The target is a putative snRNP Sm-like protein from Methanopyri.

Target sequence: MRPHDCLRDFLDDIVIVELKTGKTLRGRLVSFDGHLNLVLDDCVEIDEDSEVRLGRVLIRGDSVTLISPAEVG

Starting antibody Fv, numbered sequentially along each chain: VH: EVQLVESGGGLVQPGGSLRLSCAASGFTSDKYYIHWVRQAPGKGLEWVASIYMKTGNAYYADSVKGRFTISADTSKNTAYLQMNSLRAEDTAVYYCARFTWTYIGRSYELESYWGQGTLVTVSS VL: DIQMTQSPSSLSASVGDRVTITCRASQDISNWLAWYQQKPGKAPKLLIYSASSLQSGVPSRFSGSRSGTDFTLTISSLQPEDFATYYCQQLDPFGSELTFGQGTKVEIK

A model of the two together, with the target as the first chain:
């Protein structure tokens, strides 16, 4: 499987991203590079008790454990 | 509501071809995968192929590469599995499935949608 | 490729028993594992996602846990409707592929 191909599928989609630290982010995938670094826009950090607005965020590719499109229920 | 309906199963001889359809309804975007998962009689679940509906990018299990082609018609919200050079070991119930992460309150829940399955029998 | 090794392949149990099914991933998959129940002639039903999160409408007697690459489905007190086959499934980090364990058939003793 080629991660680059999957990331192209998600461009402009709202995604959830899980980090190695256990933190969960939600944002719109704006771009990525050949090292799988990601730029999310309108990014929010989510935990049990709160959502923290982060705006535009650069995420290192090596910190990501999951990225998936998400919908609002 | 999201519904998936498979069709196109039947009896076919070895070396033959068959086209399965997965008609999807009750969703608001093309930003999802459709997966085909098969189950041979008395056996477990085996992933076959997936397609991202928005882009048409397809992914295949090694056991079917070169023989099966997955495609999508976004105007009909339908995915297809073209199965060529069929073998006896391809005999199975074929399910289509969709998985969606949905934001509910401050958490995300995985939703799983499966069709009822369509039987493909490859026999002389 | 990630392989999911599920055990046992079958077990016999009585109503009221505590039943434990395990699934081992060949490498670290974080919490990205789901459990399904399948009854004959029916499509699989999602029970647990993200290793331990209970799906809406699933009875609380079902629970999931993780220790490293070992994942466990527990049924605290087996009910007649729980006789079925259970599968673990790795939730692919990018969502494009699915990897299932071999299944565990839970039969009446």
């Amino acid at each position: 499987m080629r991660p680059h191909d999957c990331l192209r599928d998600f461009l402009d989609d709202i995604v959830i991203v899980e980090l190695k630290t256990g933190k969960t982010l939600r944002g719109r995938l704006v771009s990525f590079d050949g090292h799988l670094n990601l730029v999310l826009d309108d990014c929010v950090e989510i935990d049990e008790d709160s959502e923290v607005r982060l705006g535009r965020v650069l995420i290192r590719g090596d910190s990501v454990t999951l990225i998936s499109p998400a919908e609002v229920g | 509501e999201v519904q998936l309906v498979e069709s196109g199963g039947g009896l076919v001889q070895p070396g033959g071809s068959l086209r399965l359809s997965c008609a999807a309804s009750g969703f608001t975007s093309d930003k999802y995968y459709i997966h085909w998962v098969r189950q041979a009689p008395g056996k477990g679940l085996e992933w076959v192929a997936s397609i991202y509906m928005k882009t048409g990018n397809a992914y295949y299990a090694d056991s079917v590469k070169g023989r099966f082609t997955i495609s999508a018609d976004t105007s009909k919200n339908t995915a297809y599995l073209q199965m060529n050079s069929l073998r006896a070991e391809d005999t199975a119930v074929y399910y289509c499935a969709r998985f969606t992460w949905t934001y509910i309150g401050r958490s995300y829940e995985l939703e799983s949608y499966w069709g009822q399955g369509t039987l493909v029998t490859v026999s002389s | 490729d990630i392989q999911m090794t599920q055990s046992p392949s079958s077990l016999s149990a009585s109503v009221g028993d505590r039943v434990t099914i395990t699934c081992r991933a060949s490498q670290d998959i974080s919490n990205w594992l789901a459990w399904y129940q399948q009854k004959p002639g029916k499509a699989p039903k999602l029970l647990i996602y993200s290793a331990s999160s209970l799906q809406s409408g699933v009875p609380s007697r079902f629970s999931g846990s993780r220790s490293g690459t070992d994942f466990t489905l527990t049924i605290s007190s087996l009910q007649p409707e729980d006789f079925a086959t259970y599968y673990c499934q790795q939730l692919d980090p990018f969502g494009s592929e699915l990897t299932f364990g071999q299944g565990t058939k839970v039969e009446i003793k």

All structures and binding effects described here are computed predictions, not laboratory measurements.

## Design 1

Q: Heavy Tyr33 rests on target Phe10, heavy Tyr108 on target Ile16, Arg26 and Ile46, and light Glu97 on target Met1. What should we expect from heavy Tyr33 to Thr, heavy Tyr108 to Glu and light Glu97 to Asp?

A: Predicted binding is impaired, so the starting antibody remains the parent. The variant cannot be placed reliably on the target, leaving the cause unclear.

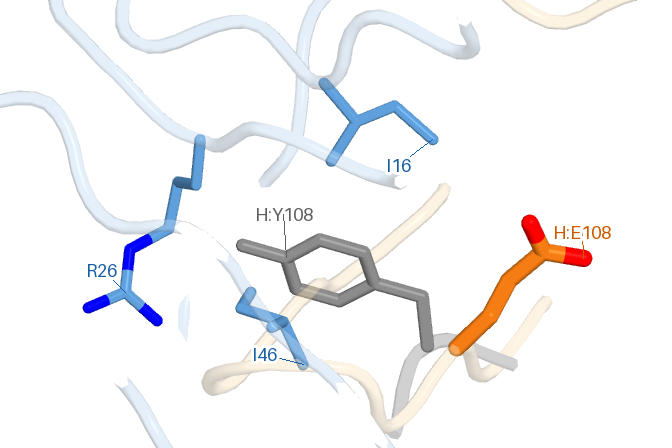
Heavy Tyr108 to Glu, overlaid on the parent's pose, with the old side chain gray, the new one orange, and target Ile16, Arg26 and Ile46 blue. Dashes in these pictures mark polar contacts in a single prediction; some don't hold up in repeat predictions, and the text doesn't count them.

## Design 2

Q: Heavy Lys31 salt-bridges target Asp13, heavy Thr55 hydrogen-bonds to target Asp9, and light Trp32 contacts target Glu18, Thr65 and Leu66. What do heavy Lys31 to Arg, heavy Thr55 to Asn and light Trp32 to Asp do?

A: Nothing notable; predicted binding holds steady and the parent stays. Heavy Asn55 keeps the hydrogen bond, heavy Arg31 loses the salt bridge, and light Asp32 only grazes the target. New contacts with the target's tail may compensate.

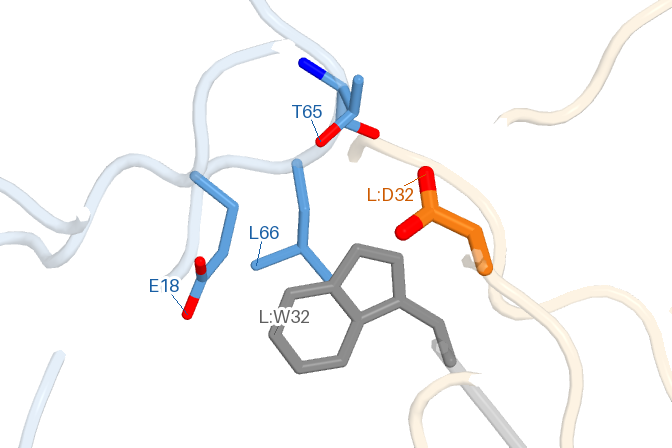
Light Trp32 to Asp, beside target Glu18, Thr65 and Leu66.

## Design 3

Q: Heavy Tyr108 covers target Ile16, Arg26 and Ile46, light Asp92 grazes target Met1, and light Pro93 shares a backbone hydrogen bond with target Ile67. Is combining heavy Tyr108 to Glu, light Asp92 to Ser and light Pro93 to Met a downgrade?

A: No, a predicted upgrade, and our new parent. Light Met93 keeps the backbone bond and adds packing along target Val64, Thr65 and Leu66, while light Ser92 contacts little. That packing may outweigh placing heavy Glu108 near like-charged target Glu18, though no edit is tested alone.

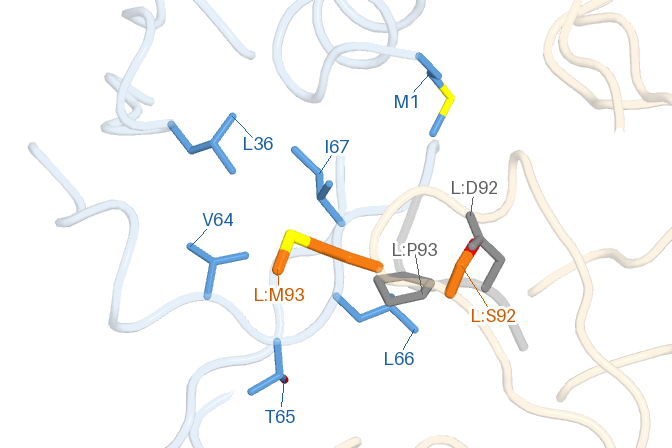
Light Pro93 to Met and Asp92 to Ser, with target Met1 and Val64 through Ile67.

## Design 4

Q: Heavy Glu108 now sits near target Glu18. How should heavy Glu108 to Leu rank against the parent?

A: Above it in predicted binding, so the edit is kept. Leucine meets target Ile16, and heavy Trp101 and Tyr103 gain backbone bonds to the target's tail. Trading charge repulsion for hydrophobic contact is the likely benefit.

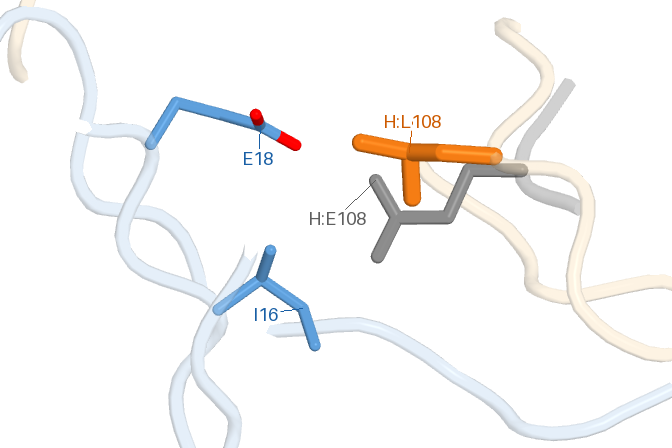
Heavy Glu108 to Leu, beside target Ile16 and Glu18.

## Design 5

Q: Heavy Tyr52 lies against target Asp9, Phe10 and Pro69, heavy Arg106 against target Ile46, Asp49 and Ser50, and heavy Leu108 against target Ile16. With heavy Tyr52 to Gly, Arg106 to Lys and Leu108 to Phe, is binding increased, decreased or unchanged?

A: Greatly decreased in the prediction; the parent stays. Heavy Lys106 bonds to target Glu48's backbone and heavy Phe108 reaches target Ile16, Glu18 and Leu66, but heavy Gly52 makes no lasting contact. Losing the tyrosine ring plausibly outweighs those additions.

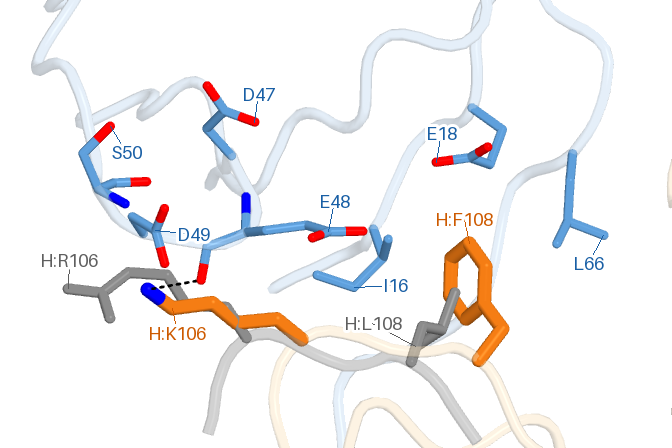
Heavy Arg106 to Lys and Leu108 to Phe, with target Ile16, Glu18, Glu48 and Leu66.

## Design 6

Q: Heavy Trp101 contacts target Leu66, Ser68 and Glu71, light Trp32 contacts target Glu18, Thr65 and Leu66, and light Ser96 brushes target Met1 and Cys6. What happens to affinity with heavy Trp101 to Phe, light Trp32 to Asn and light Ser96 to Gly?

A: Predicted affinity rises, and all three edits carry forward. Heavy Phe101 keeps the old contacts and adds target Ile16 and Ala70. Light Asn32 bonds to target Thr65's backbone, while light Gly96 has no stable partner. The smaller ring may fit this largely hydrophobic patch better, but the credit cannot be divided.

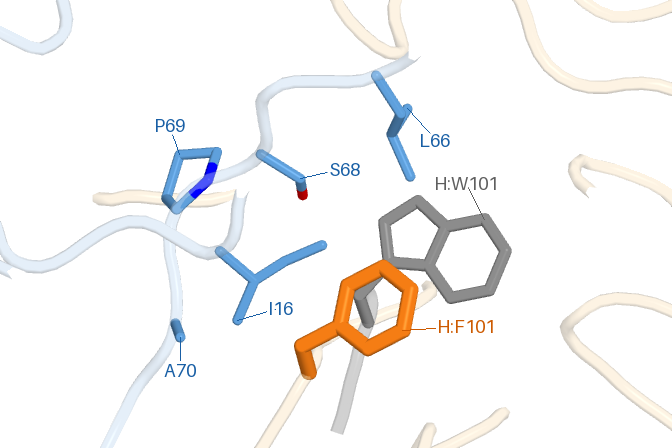
Heavy Trp101 to Phe, among target Ile16, Leu66, Ser68 and Ala70.

## Design 7

Q: Heavy Asn57 hydrogen-bonds to target Asp9, heavy Leu108 touches target Ile16 and Ile46, and light Phe94 nestles among target Pro3, Cys6, Leu7 and Ile67. What should we expect from heavy Asn57 to Ile, heavy Leu108 to Gly and light Phe94 to Tyr?

A: Predicted binding is severely impaired; the parent stays. No dependable structure emerges, but chemistry suggests a lost hydrogen bond, lost packing and a hydroxyl in hydrophobic surroundings.

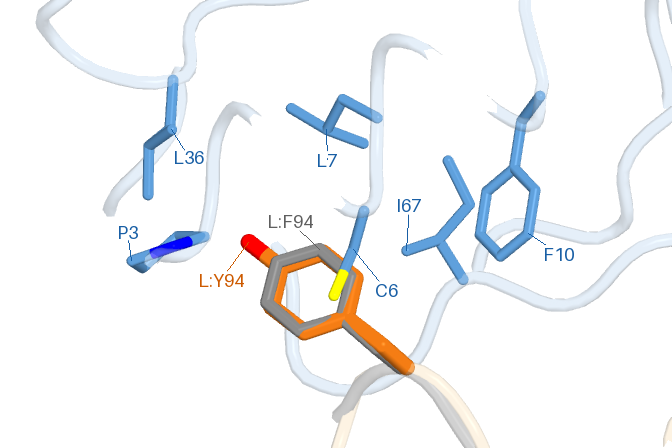
Light Phe94 to Tyr, among target Pro3, Cys6, Leu7 and Ile67.

## Design 8

Q: Heavy Tyr52 contacts target Asp9, Phe10 and Pro69, heavy Leu108 touches target Ile16 and Ile46, and light Asn32 meets target Thr65 and Leu66. What do heavy Tyr52 to Ile, heavy Leu108 to Asp and light Asn32 to Trp do?

A: They sharply weaken predicted binding and are dropped. The new contacts are too uncertain to read, though removing a ring and putting charge against isoleucines could both hurt.

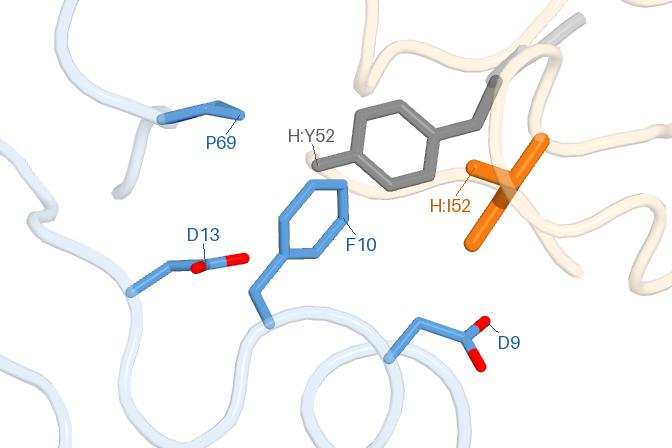
Heavy Tyr52 to Ile, with target Asp9, Phe10 and Pro69.

## Design 9

Q: Heavy Lys31 pairs with target Asp13, heavy Tyr33 skims target Phe10, and heavy Asn57 bonds to target Asp9. Is combining heavy Lys31 to Ser, Tyr33 to Ser and Asn57 to Asp a downgrade?

A: Yes, a large predicted downgrade; the parent stays. Without a trustworthy structure, we can only infer that losing a positive charge and adding a negative one suits this acidic surface poorly.

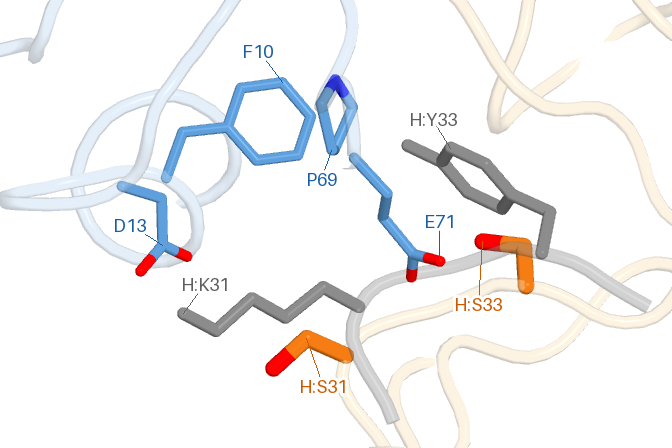
Heavy Lys31 to Ser and Tyr33 to Ser, overlaid on the parent's pose, with target Phe10 and Asp13.

## Design 10

Q: Light Glu97 has no consistent target contact. How should light Glu97 to Pro rank against the parent?

A: Far below it in predicted binding, so it is dropped. Proline merely brushes target Met1, while heavy Phe101 loses target Ile16 and Ala70. Proline's restricted backbone may reshape the loop and shift the antibody.

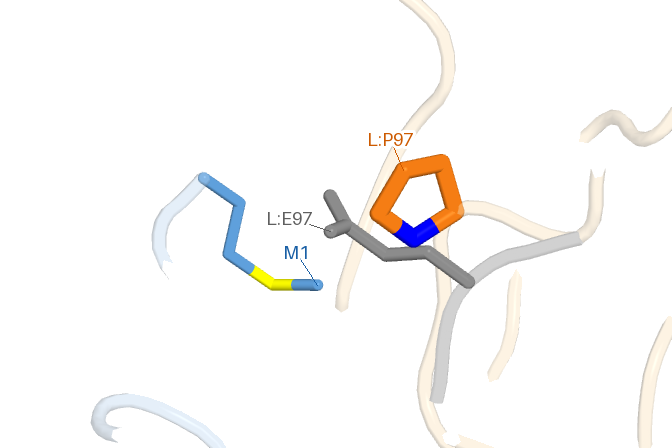
Light Glu97 to Pro near target Met1, with the parent overlaid on the new pose.

## Design 11

Q: Heavy Asp30 lacks a steady target partner, heavy Phe101 sits against target Ile16, Leu66, Ser68 and Ala70, and heavy Thr102 grazes target Glu71 and Gly73. Do heavy Asp30 to Asn, Phe101 to Trp and Thr102 to Ser leave binding increased, decreased or unchanged?

A: Modelled binding is greatly decreased; the parent stays. Heavy Asn30 and Ser102 remain peripheral, and heavy Trp101's packing shrinks to target Leu66. The bulkier ring is a plausible cause, though not isolated.

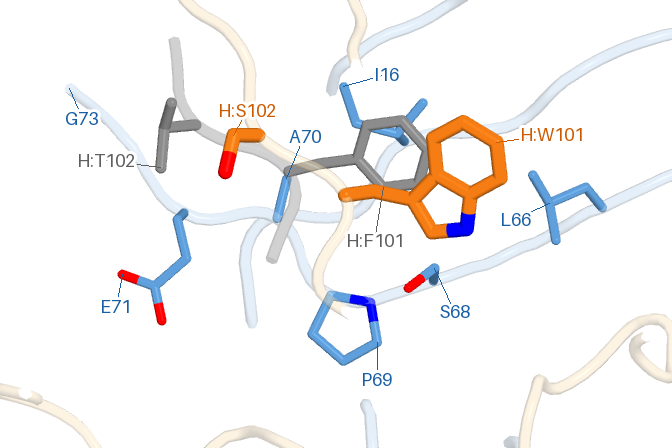
Heavy Phe101 to Trp and Thr102 to Ser, with target Ile16, Leu66, Ala70 and Glu71.

## Design 12

Q: Heavy Lys31 pairs with target Asp13, heavy Phe101 covers the patch around target Ile16, and heavy Glu109 has no regular target contact. What happens to affinity with heavy Lys31 to Asp, Phe101 to Trp and Glu109 to Arg?

A: Predicted affinity falls steeply; the parent stays. Heavy Trp101 retains most packing this time, and heavy Arg109 remains unengaged. Heavy Asp31 faces target Asp13, so repulsion replacing a salt bridge probably contributes.

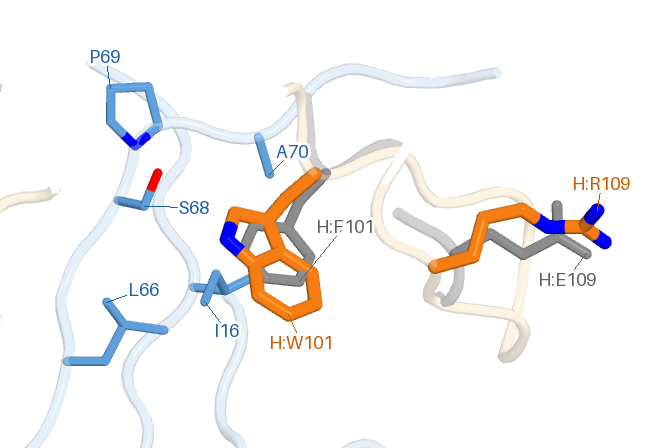
Heavy Phe101 to Trp and Glu109 to Arg, with target Ile16, Leu66 and Ala70.

## Design 13

Q: Heavy Thr55 touches and hydrogen-bonds to target Asp9. What should we expect from heavy Thr55 to Glu?

A: Predicted binding is badly impaired; the parent stays. Glutamate scarcely contacts target Asp9. Unlike threonine or the earlier asparagine, its charged side chain cannot donate a hydrogen bond, and it probably repels the aspartate.

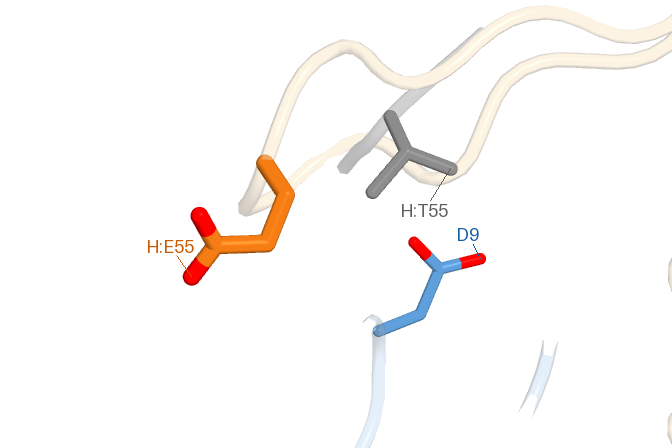
Heavy Thr55 to Glu, beside target Asp9.

## Design 14

Q: Heavy Ser29 hydrogen-bonds to target Glu71, light Asn32 bonds to target Thr65's backbone, and light Leu91 skims target Leu66. What do heavy Ser29 to Asp, light Asn32 to Phe and light Leu91 to Ile do?

A: They greatly weaken predicted binding and are dropped. Heavy Asp29 sits near like-charged target Glu71, light Phe32 touches target Glu18 and Leu66 without the hydrogen bond, and light Ile91 disengages. Repulsion and lost bonds may share the blame.

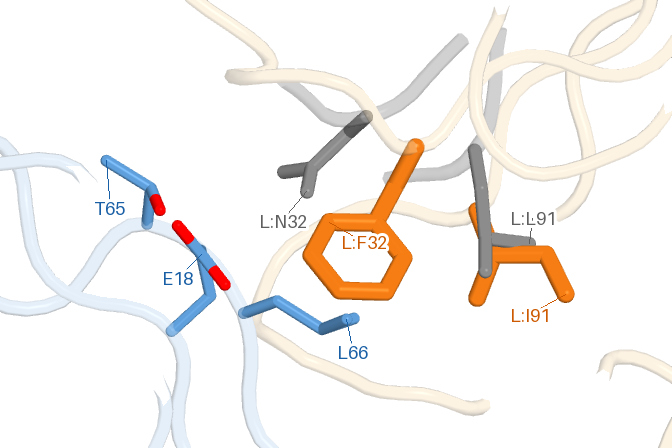
Light Asn32 to Phe and Leu91 to Ile, with target Glu18, Thr65 and Leu66.

## Design 15

Q: Heavy Tyr52 rests on target Asp9, Phe10 and Pro69. Is heavy Tyr52 to Arg a downgrade?

A: Yes, a large one in the prediction; the parent stays. Arginine retains only target Phe10, and heavy Asn57 loses its bond to target Asp9. Despite the nearby acids, ring shape apparently matters more here than positive charge.

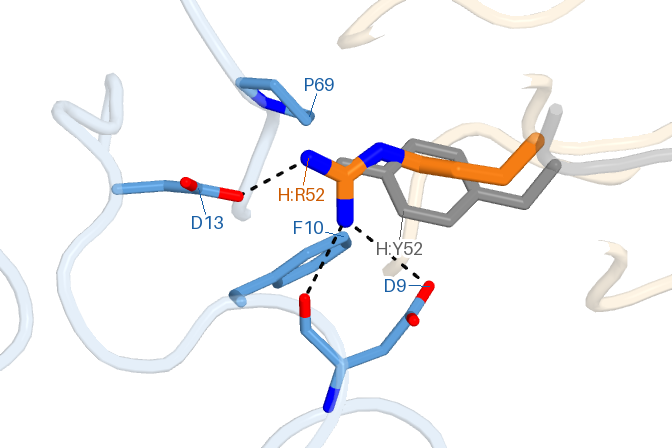
Heavy Tyr52 to Arg, with target Asp9, Phe10, Asp13 and Pro69.

## Design 16

Q: Light Met93 touches target Thr65 and shares a backbone bond with target Ile67. How should light Met93 to Leu rank against the parent?

A: Far below it in predicted binding, so methionine stays. Leucine keeps both contacts, leaving no local explanation. Heavy Phe101 and Tyr103 lose some packing partners, perhaps because the branched side chain shifts the fit.

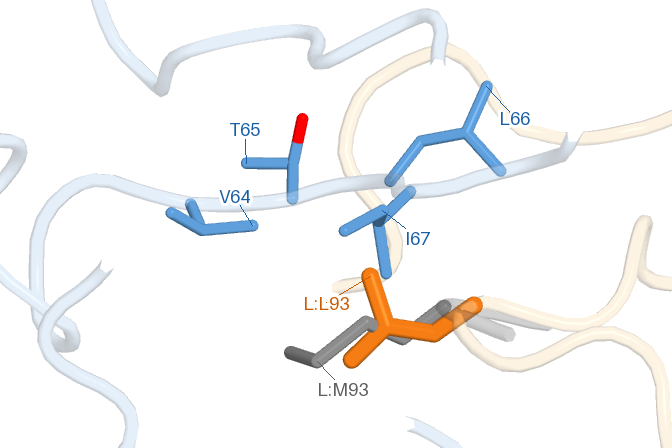
Light Met93 to Leu, along target Val64 through Ile67.

## Design 17

Q: Heavy Lys31 salt-bridges target Asp13. With heavy Lys31 to Tyr, is binding increased, decreased or unchanged?

A: Predicted binding is sharply decreased; the parent stays. Tyrosine still touches target Asp13 but is uncharged. Since arginine was tolerated in Design 2 without the salt bridge, positive charge may matter more than the bridge itself.

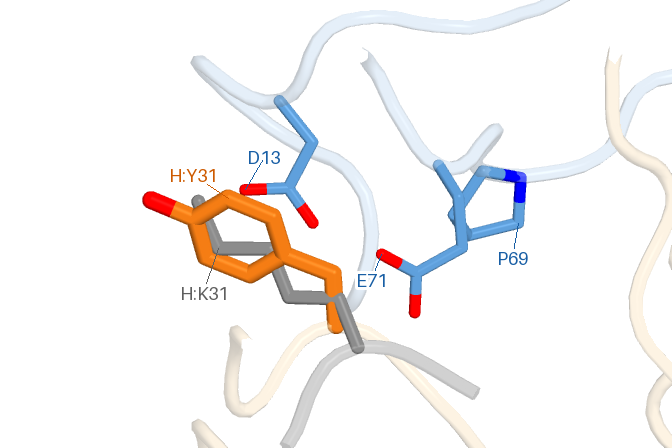
Heavy Lys31 to Tyr, with target Asp13, Pro69 and Glu71.

## Design 18

Q: Heavy Ile104 leans on the target's terminal Gly73. What happens to affinity with heavy Ile104 to Ser?

A: Predicted affinity rises, and the edit is kept. Serine makes no persistent target contact, so contacts do not explain the gain. A small polar residue may simply suit this loop better.

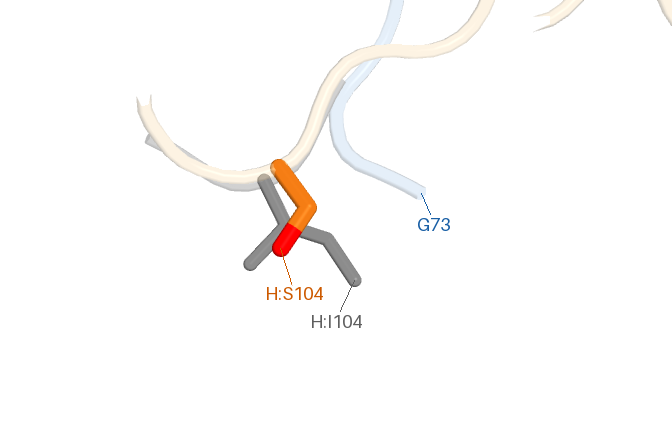
Heavy Ile104 to Ser, near target Gly73.

## What the target wants

Design 18 is the best overall, with predicted binding far better than the start. It carries heavy Trp101 to Phe, Ile104 to Ser and Tyr108 to Leu, plus light Trp32 to Asn, Asp92 to Ser, Pro93 to Met and Ser96 to Gly.

Final sequence: VH: EVQLVESGGGLVQPGGSLRLSCAASGFTSDKYYIHWVRQAPGKGLEWVASIYMKTGNAYYADSVKGRFTISADTSKNTAYLQMNSLRAEDTAVYYCARFTFTYSGRSLELESYWGQGTLVTVSS VL: DIQMTQSPSSLSASVGDRVTITCRASQDISNNLAWYQQKPGKAPKLLIYSASSLQSGVPSRFSGSRSGTDFTLTISSLQPEDFATYYCQQLSMFGGELTFGQGTKVEIK

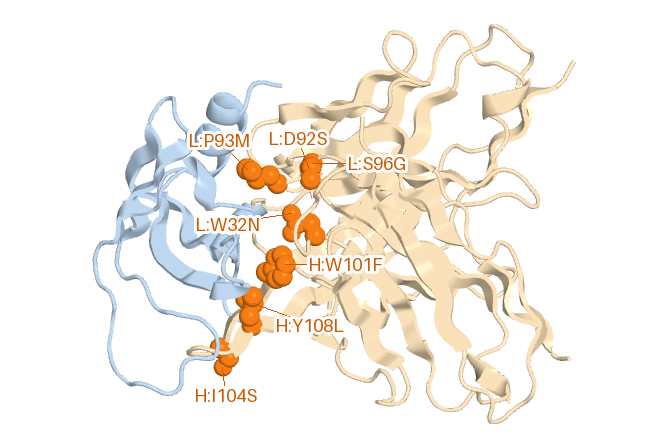
The final complex, with the target pale blue, the antibody pale orange and side chains that differ from the start as orange spheres.

The predictions favor positive charges and hydrogen-bond donors facing the target's acids: heavy Lys31 and Lys54 at target Asp13, heavy Thr55 and Asn57 at target Asp9, and heavy Ser29 and Arg98 at target Glu71.

They also favor closely fitted packing: aromatic heavy Tyr52 on target Phe10 and Pro69, heavy Phe101 and Leu108 around target Ile16, light Phe94 against the target's helix, and unbranched light Met93 along its strand at Thr65. Heavy Phe101 and Tyr103 hold the target's tail through backbone bonds, with a small polar serine preferred at heavy 104.

They argue against acidic side chains facing the target's acids, losing the ring at heavy 52 or the charge at heavy 31, leucine at light 93, and proline at light 97.